Client: The target is large ribosomal subunit protein bL12: MANLEKLVEDLSALTVLEAAELSKMLEEKWGVSAAAPVAVAAAPAAGGGEAAPAGEEQTEFTVVLTAGGDKKINVIKEVRGVRPDLGLKEAKDLVEGAPQNVKENVSKQEAEEIKKKLEEAGASVQIK

The starting antibody Fv is: VH: EVQLVQSGAEVKKPGASVKVSCKASGYTFTDYTMHWVRQAPGQGLEWIGGIILGNGEAYYRRKFQGRVTMTADTSTSTVYMELSSLRSEDTAVYYCARNIGKSSSVELPAEYWGQGTLVTVSS VL: DVQVTQSPSSLSASVGDRVTITCRSSQSAQDDDGLDMLSWYLHKPGKAPQLLIYDADIRASGVPDRFSGSGSGTDFTLTISSLQPEDFATYYCLQTSNNHNTFGQGTKVEIK

The predicted pose of the binder on its target:
């Protein structure tokens, strides 16, 4: 079993830049992506952008309905389940007005689940 | 958090009117529809009507048409239901209820409910 | 006028039983796009009604998995897979159609 306390101590000694680089190396080694969909790209002009953390640490995702498909009724129903805050008309308008954001600021896992449900209903979906 | 707080119990005589209030908080009042539902003793739930807060339009169940008026005061986030020409069979608990999602119609999938207001009509 | 009839009007059951309640409407609950505008509520004396299911089969937030809805058009079913002590209540279906809402007469679920 790895020595977790030593690992914590070593990680705590890293600078922010070193921690960001380690995170990127781990993502590559494990074949996963830590997701941060937030507008980090809009922030690089504010002075921190050349440091490699931009884009590699996406933790929030947006599910975009790009097309409702041939049988939009099933897509509308799935949208109402994912977005219960939308009423019937609003959910229909969202699907008919594709491309539209279905849900913003979600985890990668949630985004993939929503994408799967919408695609099974016949929609075209993008996660960004 | 969403809260719906109704006015207190009322006792009325036949032929009178009653006005029940429902004060909303915790959300954008004008984005939603408010419904009124009642339950008389020993009876099931009955939809009375609803008011679409975005445009102020109200829709009433036919049996109440002409006796019920639903209004709102957006400055206080309060909906009112007034029922006139009261009869003993109007004795019931009256609930306000907000749609689950933003709405421009009187669809009733309602997730948030007031605590209920007992209206008693007796001679 | 839309008529909505639930069956049975009442039933007695034990904790752990599978309970099935049906709802039939005189008119289709489908809207212009074919969505089933049918919801289910639980109501206990002295409490506000609680939304269980909407759009025929979508479970509302916080509603346990033992509740499920099914059906389409004019015939709908609420199923409680394993009845719990807190589930003894009256259940109502509600149909929404063309800016009208109609409750079924209710089904009382009592402890045996």
């Amino acid at each position: 079993m790895a020595n977790l306390e030593k690992l914590v101590e070593d990680l705590s000694a890293l600078t922010v830049l070193e921690a960001a680089e380690l995170s990127k190396m781990l993502e590559e080694k494990w074949g996963v992506s830590a997701a941060a969909p937030v507008a980090v790209a809009a922030a690089p002009a504010a002075g921190g952008g050349e440091a490699a953390p931009a884009g590699e640490e996406q933790t929030e995702f947006t599910v975009v309905l790009t097309a409702g498909g041939d049988k939009k009724i099933n897509v509308i129903k799935e949208v109402r389940g994912v977005r219960p805050d939308l009423g019937l008309k609003e959910a229909k308008d969202l699907v008919e007005g594709a491309p539209q954001n279905v849900k913003e600021n979600v985890s990668k896992q949630e985004a993939e689940e929503i994408k799967k449900k919408l695609e099974e209903a016949g929609a075209s979906v993008q996660i960004k | 958090e969403v809260q719906l707080v109704q006015s207190g119990a009322e006792v009325k005589k036949p032929g009178a009117s009653v006005k029940v209030s429902c004060k909303a908080s915790g959300y954008t009042f004008t984005d939603y529809t408010m419904h009124w539902v009642r339950q008389a003793p020993g009876q099931g739930l009955e939809w009375i009507g609803g008011i679409i807060l975005g445009n102020g339009e109200a829709y009433y169940r036919r049996k109440f048409q002409g006796r019920v008026t639903m209004t709102a005061d957006t400055s206080t986030s309060t909906v009112y239901m007034e029922l006139s020409s009261l009869r003993s069979e109007d004795t019931a608990v009256y609930y306000c209820a907000r749609n689950i999602g933003k709405s421009s119609s009187v669809e009733l999938p309602a997730e948030y409910w007031g605590q209920g207001t007992l209206v008693t009509v007796s001679s | 006028d839309v008529q909505v009839t639930q069956s049975p009007s009442s039933l007695s059951a034990s904790v752990g039983d599978r309970v099935t309640i049906t709802c039939r409407s005189s008119q289709s609950a489908q809207d212009d796009d074919g969505l089933d505008m049918l919801s289910w509520y639980l109501h206990k004396p002295g409490k506000a009604p609680q939304l269980l299911i909407y759009d025929a089969d979508i479970r509302a937030s916080g509603v346990p998995d033992r509740f499920s809805g099914s059906g389409s058009g004019t015939d709908f079913t609420l199923t409680i897979s394993s009845l719990q002590p807190e589930d003894f209540a009256t259940y109502y279906c509600l149909q929404t159609s063309n800016n009208h809402n109609t409750f079924g007469q209710g089904t009382k679920v009592e402890i045996k």

Consultant: All structures and outcomes here are computed predictions, with no binding measurements behind them.

Client: Numbering sequentially along each chain, what about VL Asp31 to Thr with VL Tyr54 to Phe?

Consultant: Asp31 forms a salt bridge with target Lys92, and framework Tyr54 hydrogen-bonds to the backbone of target Arg80. Predicted binding is about the same, so the starting design stays. Thr31 grazes target Leu88, VL Met37 loses its contact there, and Phe54 rests against Arg80, perhaps offsetting the lost polar bonds.

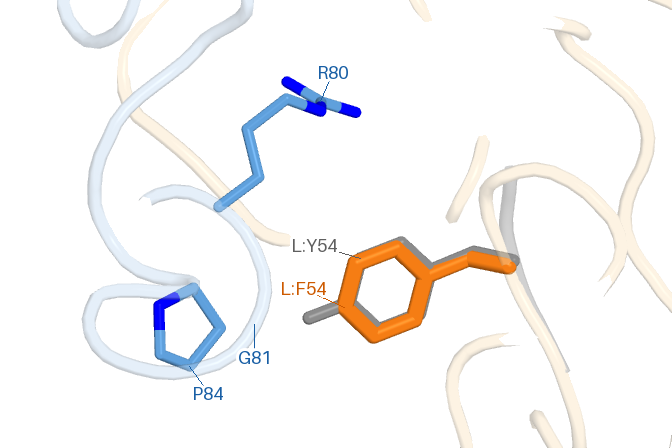
VL Tyr54 to Phe by target Arg80, Gly81 and Pro84, with the old binder overlaid on the new pose (old side chain gray, new orange, target blue). Only one of the repeated predictions is pictured each time, with dashes for its possible hydrogen bonds; the text counts only contacts that most of the models share.

Client: And VL Leu35 to Tyr?

Consultant: This CDR-L1 leucine nestles against Ile73, Ile76 and Lys77 on a target helix. The replacement is predicted to weaken binding greatly and is dropped. No reliable arrangement of the complex emerges; the ring is probably too bulky for this patch.

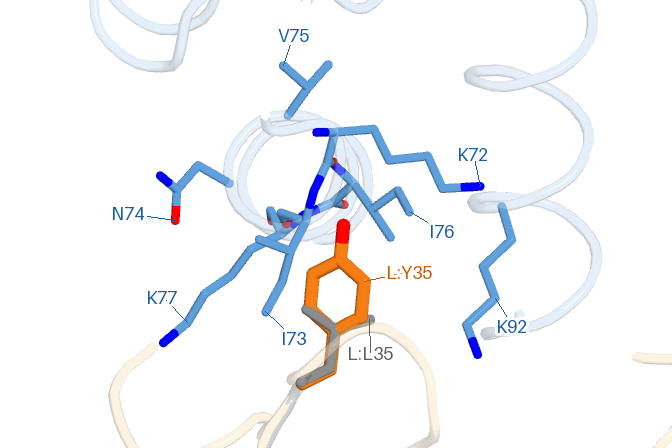
VL Leu35 to Tyr, overlaid on the earlier pose, by target Ile73, Ile76 and Lys77.

Client: What does VL Asp32 to Glu do?

Consultant: Asp32, in CDR-L1, has no lasting target contact. The predicted effect is neutral, and Asp stays. The longer Glu reaches target Lys92 for a salt bridge, possibly redundant because VL Asp31 and Asp33 already pair with that lysine.

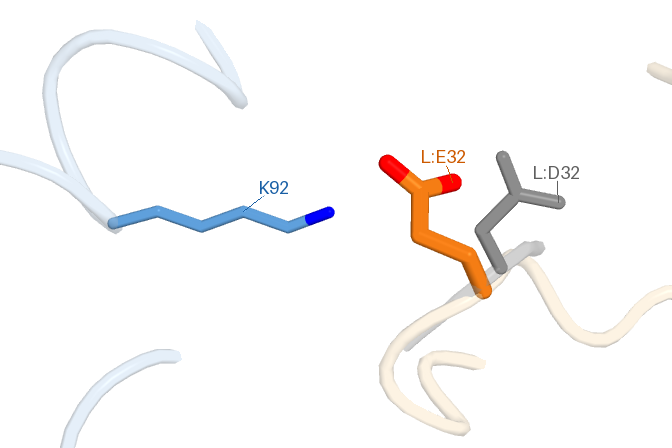
VL Asp32 to Glu by target Lys92, with the old binder overlaid on the new pose.

Client: How about VH Glu111 to Ala with VL Ile58 to Leu?

Consultant: Glu111, in CDR-H3, has no regular partner on the target, while Ile58, in CDR-L2, lies against target Lys77 and Gly81. The pair comes out ahead in the prediction and becomes the best design so far. Ala111 remains unengaged, and Leu58 meets target Lys77 and Arg80. Leucine may fit their aliphatic stems better, but neither replacement can be credited alone.

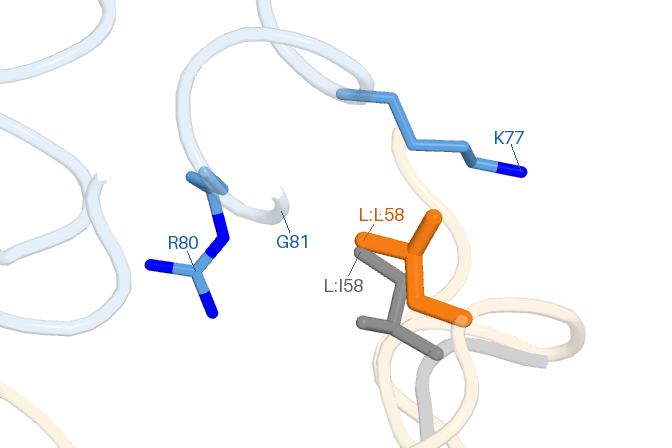
VL Ile58 to Leu beside target Lys77, Arg80 and Gly81.

Client: What about VL Leu58 to Asp?

Consultant: Leu58 leans on target Lys77 and Arg80. Asp is expected to hurt, so Leu stays. Asp only brushes Lys77, and hydrogen bonds from VH Gly101 and VL Tyr54 to the target backbone at Pro84 and Arg80 disappear. Despite the positive charges nearby, this spot seems to prefer nonpolar contact.

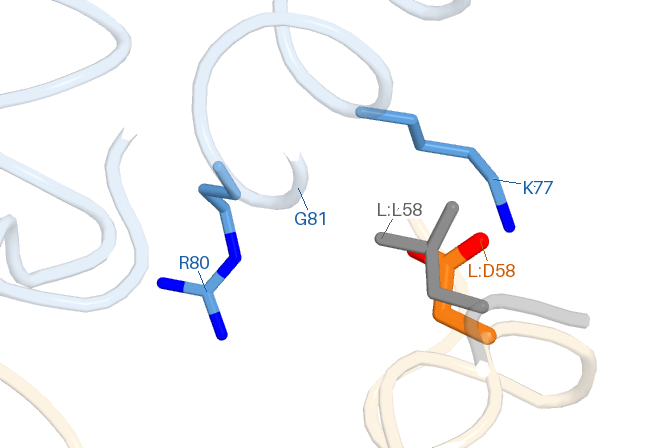
VL Leu58 to Asp beside target Lys77, Arg80 and Gly81.

Client: And VL Asp31 to Gly?

Consultant: Asp31 pairs with target Lys92. The predicted effect is negative, and Asp is retained. Gly makes no stable contact, and VL Asp33 stops packing against Lys92. Since Thr was tolerated here alongside VL Phe54, added loop flexibility may matter beyond the lost charge.

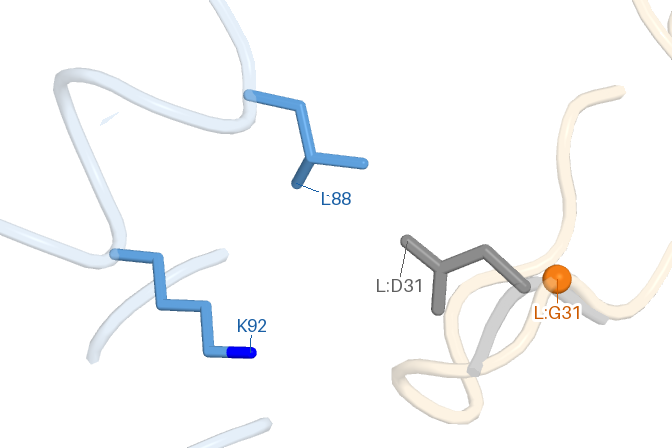
VL Asp31 to Gly near target Leu88 and Lys92.

Client: What happens with VH Glu107 to Val?

Consultant: In the best design so far, this CDR-H3 glutamate only skims target Leu88. The prediction hardly moves, so Glu stays. Val has no persistent contact, which suggests the side chain contributes little in this design.

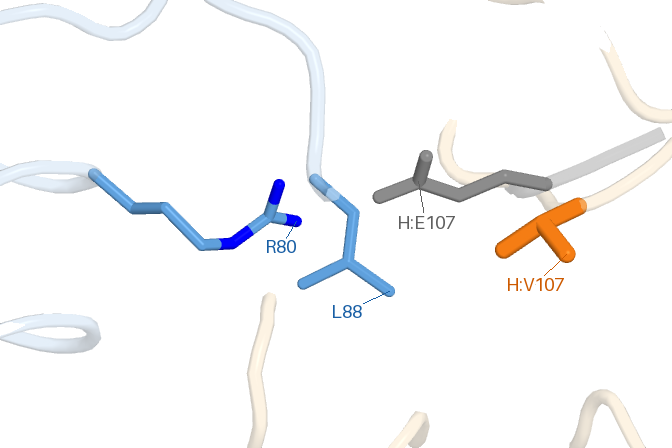
VH Glu107 to Val near target Arg80 and Leu88.

Client: And VH Lys102 to Arg?

Consultant: The backbone of Lys102, in CDR-H3, hydrogen-bonds to that of a target loop at Asp85 and Gly87. Arg is predicted to strengthen binding and is carried forward. It keeps the Asp85 backbone bond, forms salt bridges with target Asp85 and Glu90, and lies along Glu90. Its broad guanidinium group probably reaches these acids better, outweighing the nearby positive charge of target Arg83 and a lost backbone bond between VH Gly101 and target Pro84.

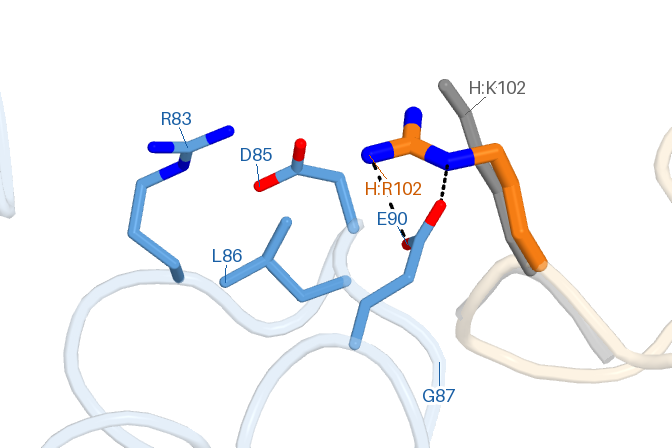
VH Lys102 to Arg among target Arg83, Asp85, Gly87 and Glu90.

Client: What about VH Ile100 to Leu?

Consultant: Ile100, also in CDR-H3, sits against target Pro84. The predicted effect is positive, and Leu joins the best design so far. It touches the same proline, so the contacts don't explain the gain; its different branching may suit the ring better.

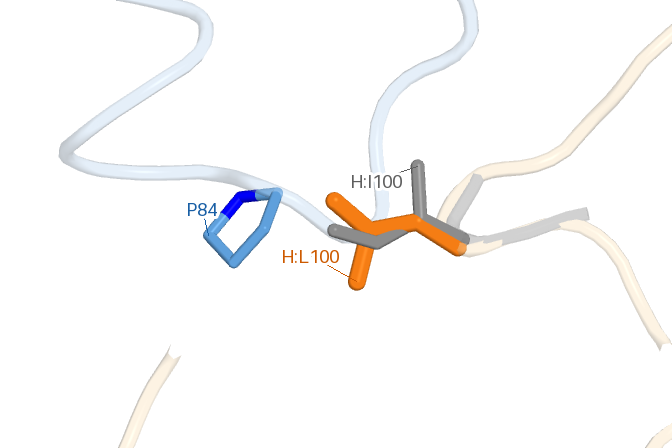
VH Ile100 to Leu beside target Pro84.

Client: How does VL Asn99 to Thr fare?

Consultant: Asn99, in CDR-L3, has no consistent contact with the target. Predicted binding is essentially unchanged, and Asn stays. Thr finds no partner either, probably because the position lies outside the interface.

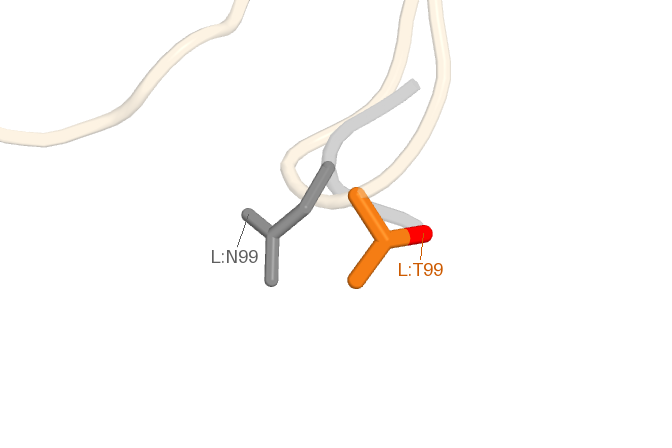
VL Asn99 to Thr, with the old binder overlaid on the new pose and no target residue near enough to draw.

Client: What if a round combines VH Gly101 to Arg, VL Asp55 to Glu and VL Asp57 to Glu?

Consultant: Gly101 lightly touches the target loop from Pro84 to Gly87. In CDR-L2, Asp55 has a backbone hydrogen bond to target Lys77 and both packing and a salt bridge with target Arg80, while Asp57 pairs with Lys77. The combination comes out far behind in the prediction and is discarded. It cannot be placed on the target with confidence. Arg may crowd the loop, or the longer acids may misalign their salt bridges; this round cannot separate them.

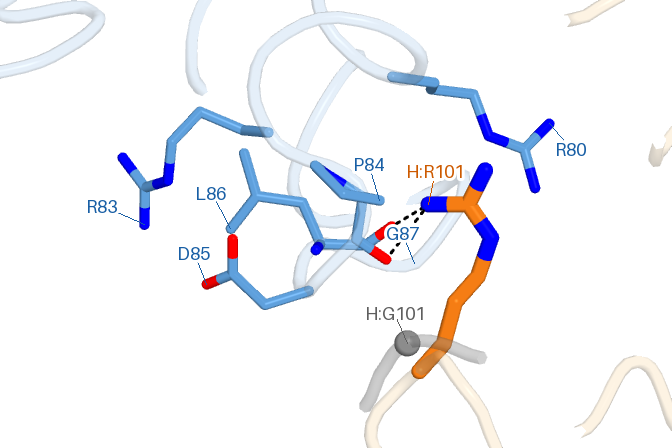
VH Gly101 to Arg near target Arg80 and Arg83 through Gly87.

Client: And VH Val106 to Leu, VL Asp57 to Thr and VL Thr96 to Ser together?

Consultant: Only Asp57 steadily engages the target, through its salt bridge to Lys77. The set is expected to help, and all three are kept. Thr57 hydrogen-bonds to Lys77 and rests against it, VL Leu58 gains contact with target Gly81, and Leu106 and Ser96 remain unengaged. Threonine's hydroxyl and methyl may suit lysine's polar tip and nonpolar stem, though its share of the gain is not isolated.

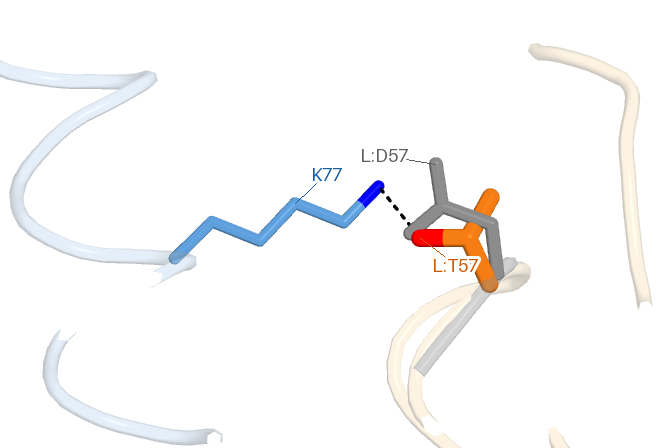
VL Asp57 to Thr beside target Lys77.

Client: What about VL Leu58 to Glu?

Consultant: Leu58 now covers target Lys77, Arg80 and Gly81. Glu is predicted to weaken binding sharply, so Leu remains. Glu keeps only the Lys77 packing and sits near the like-charged target Glu78, while VL Asp55 loses its backbone bond to Lys77. As with Asp, lost nonpolar contact is a likely cause, here perhaps worsened by repulsion.

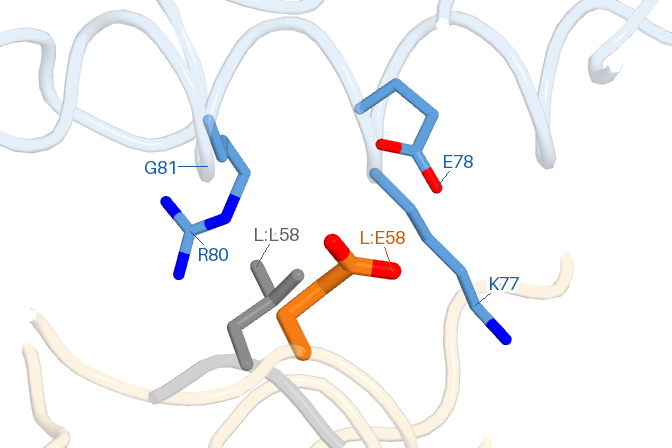
VL Leu58 to Glu among target Lys77, Glu78, Arg80 and Gly81.

Client: And VH Pro109 to Val?

Consultant: Pro109, in CDR-H3, lacks a lasting target contact. The variant comes out about level in the prediction and is not adopted. Val just reaches target Arg80, while VH Glu107 loses a hydrogen bond to the backbone of target Leu88 and VL Leu58 leaves target Gly81. The contacts don't explain why those losses cost so little.

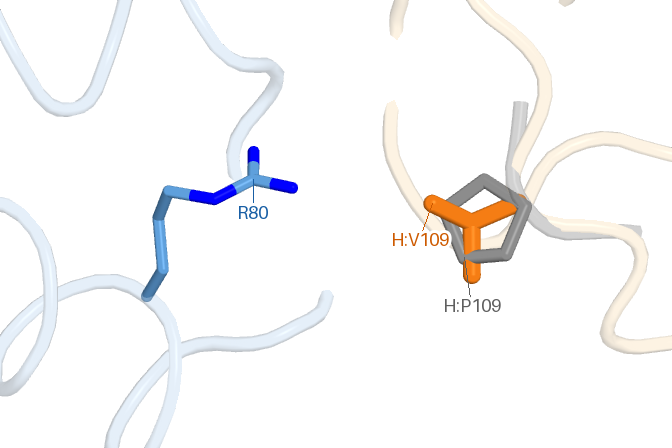
VH Pro109 to Val near target Arg80.

Client: What does VH Gly101 to Leu do?

Consultant: Gly101 skims the target from Pro84 to Gly87. The predicted effect is strongly negative, so Gly stays. No dependable binding pose is found. This lone replacement suggests that the close approach to the target loop leaves little room for a side chain, or needs glycine's backbone freedom.

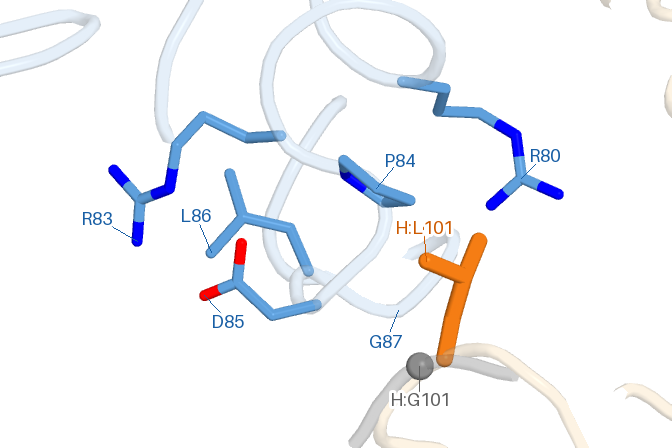
VH Gly101 to Leu, overlaid on the earlier pose, by target Arg80 and Arg83 through Gly87.

Client: How about VH Gly101 to Trp, VH Arg102 to Ser and VL Asp33 to Ile?

Consultant: Gly101 borders that same loop. Arg102 has backbone bonds with target Asp85 and Gly87 and salt bridges with Asp85 and Glu90, while Asp33 lies against target Lys92 and pairs with its charge. Together the replacements are expected to hurt badly, and none is kept. The pose is too uncertain to read contacts from. Bulk at VH 101 would fit the earlier rounds as a cause, but removing the salt bridges could also contribute.

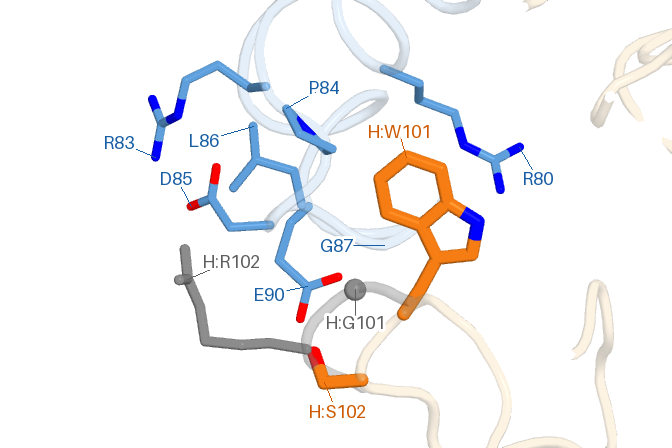
VH Gly101 to Trp and VH Arg102 to Ser by target Arg83 through Gly87 and Glu90.

Client: Which design is best overall?

Consultant: The predictions favor this one: VH: EVQLVQSGAEVKKPGASVKVSCKASGYTFTDYTMHWVRQAPGQGLEWIGGIILGNGEAYYRRKFQGRVTMTADTSTSTVYMELSSLRSEDTAVYYCARNLGRSSSLELPAAYWGQGTLVTVSS VL: DVQVTQSPSSLSASVGDRVTITCRSSQSAQDDDGLDMLSWYLHKPGKAPQLLIYDATLRASGVPDRFSGSGSGTDFTLTISSLQPEDFATYYCLQSSNNHNTFGQGTKVEIK

It carries VH Leu100, Arg102, Leu106 and Ala111 with VL Thr57, Leu58 and Ser96. It comes out far ahead of the start in the prediction, with a confidently modelled interface.

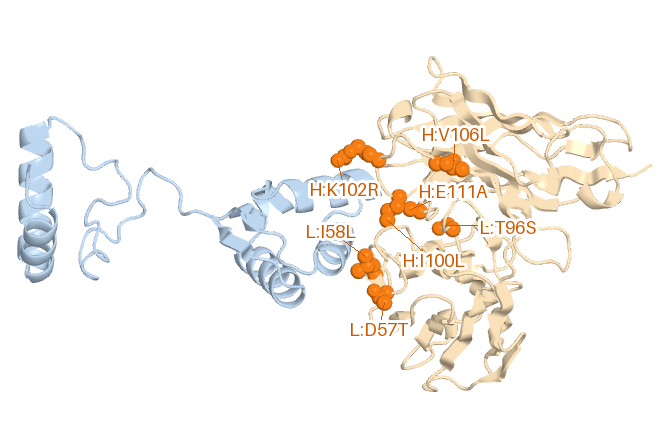
The whole final complex, with the target pale blue, the binder pale orange and side chains that differ from the start as orange spheres.

Client: What does this target want from a binder?

Consultant: Along the target loop from Pro84 to Gly87, the predictions favor Leu at VH 100 against the proline, Gly at VH 101, and Arg at VH 102 to bond with the backbone and reach target Asp85 and Glu90.

On the target helix from Ile73 to Gly81, they favor moderately sized nonpolar side chains, namely Leu at VL 35 and VL 58. Around these, VL Asp55 pairs with target Arg80, VL Tyr54 bonds to that arginine's backbone, and VL Thr57 meets target Lys77, although none of those positions was varied alone. Acids at VL 31 and VL 33 complement target Lys92.

The predictions argue against bulk at VH 101, Tyr at VL 35, acids at VL 58 and Gly at VL 31, and they show no clear gain from an extra salt bridge to target Lys92.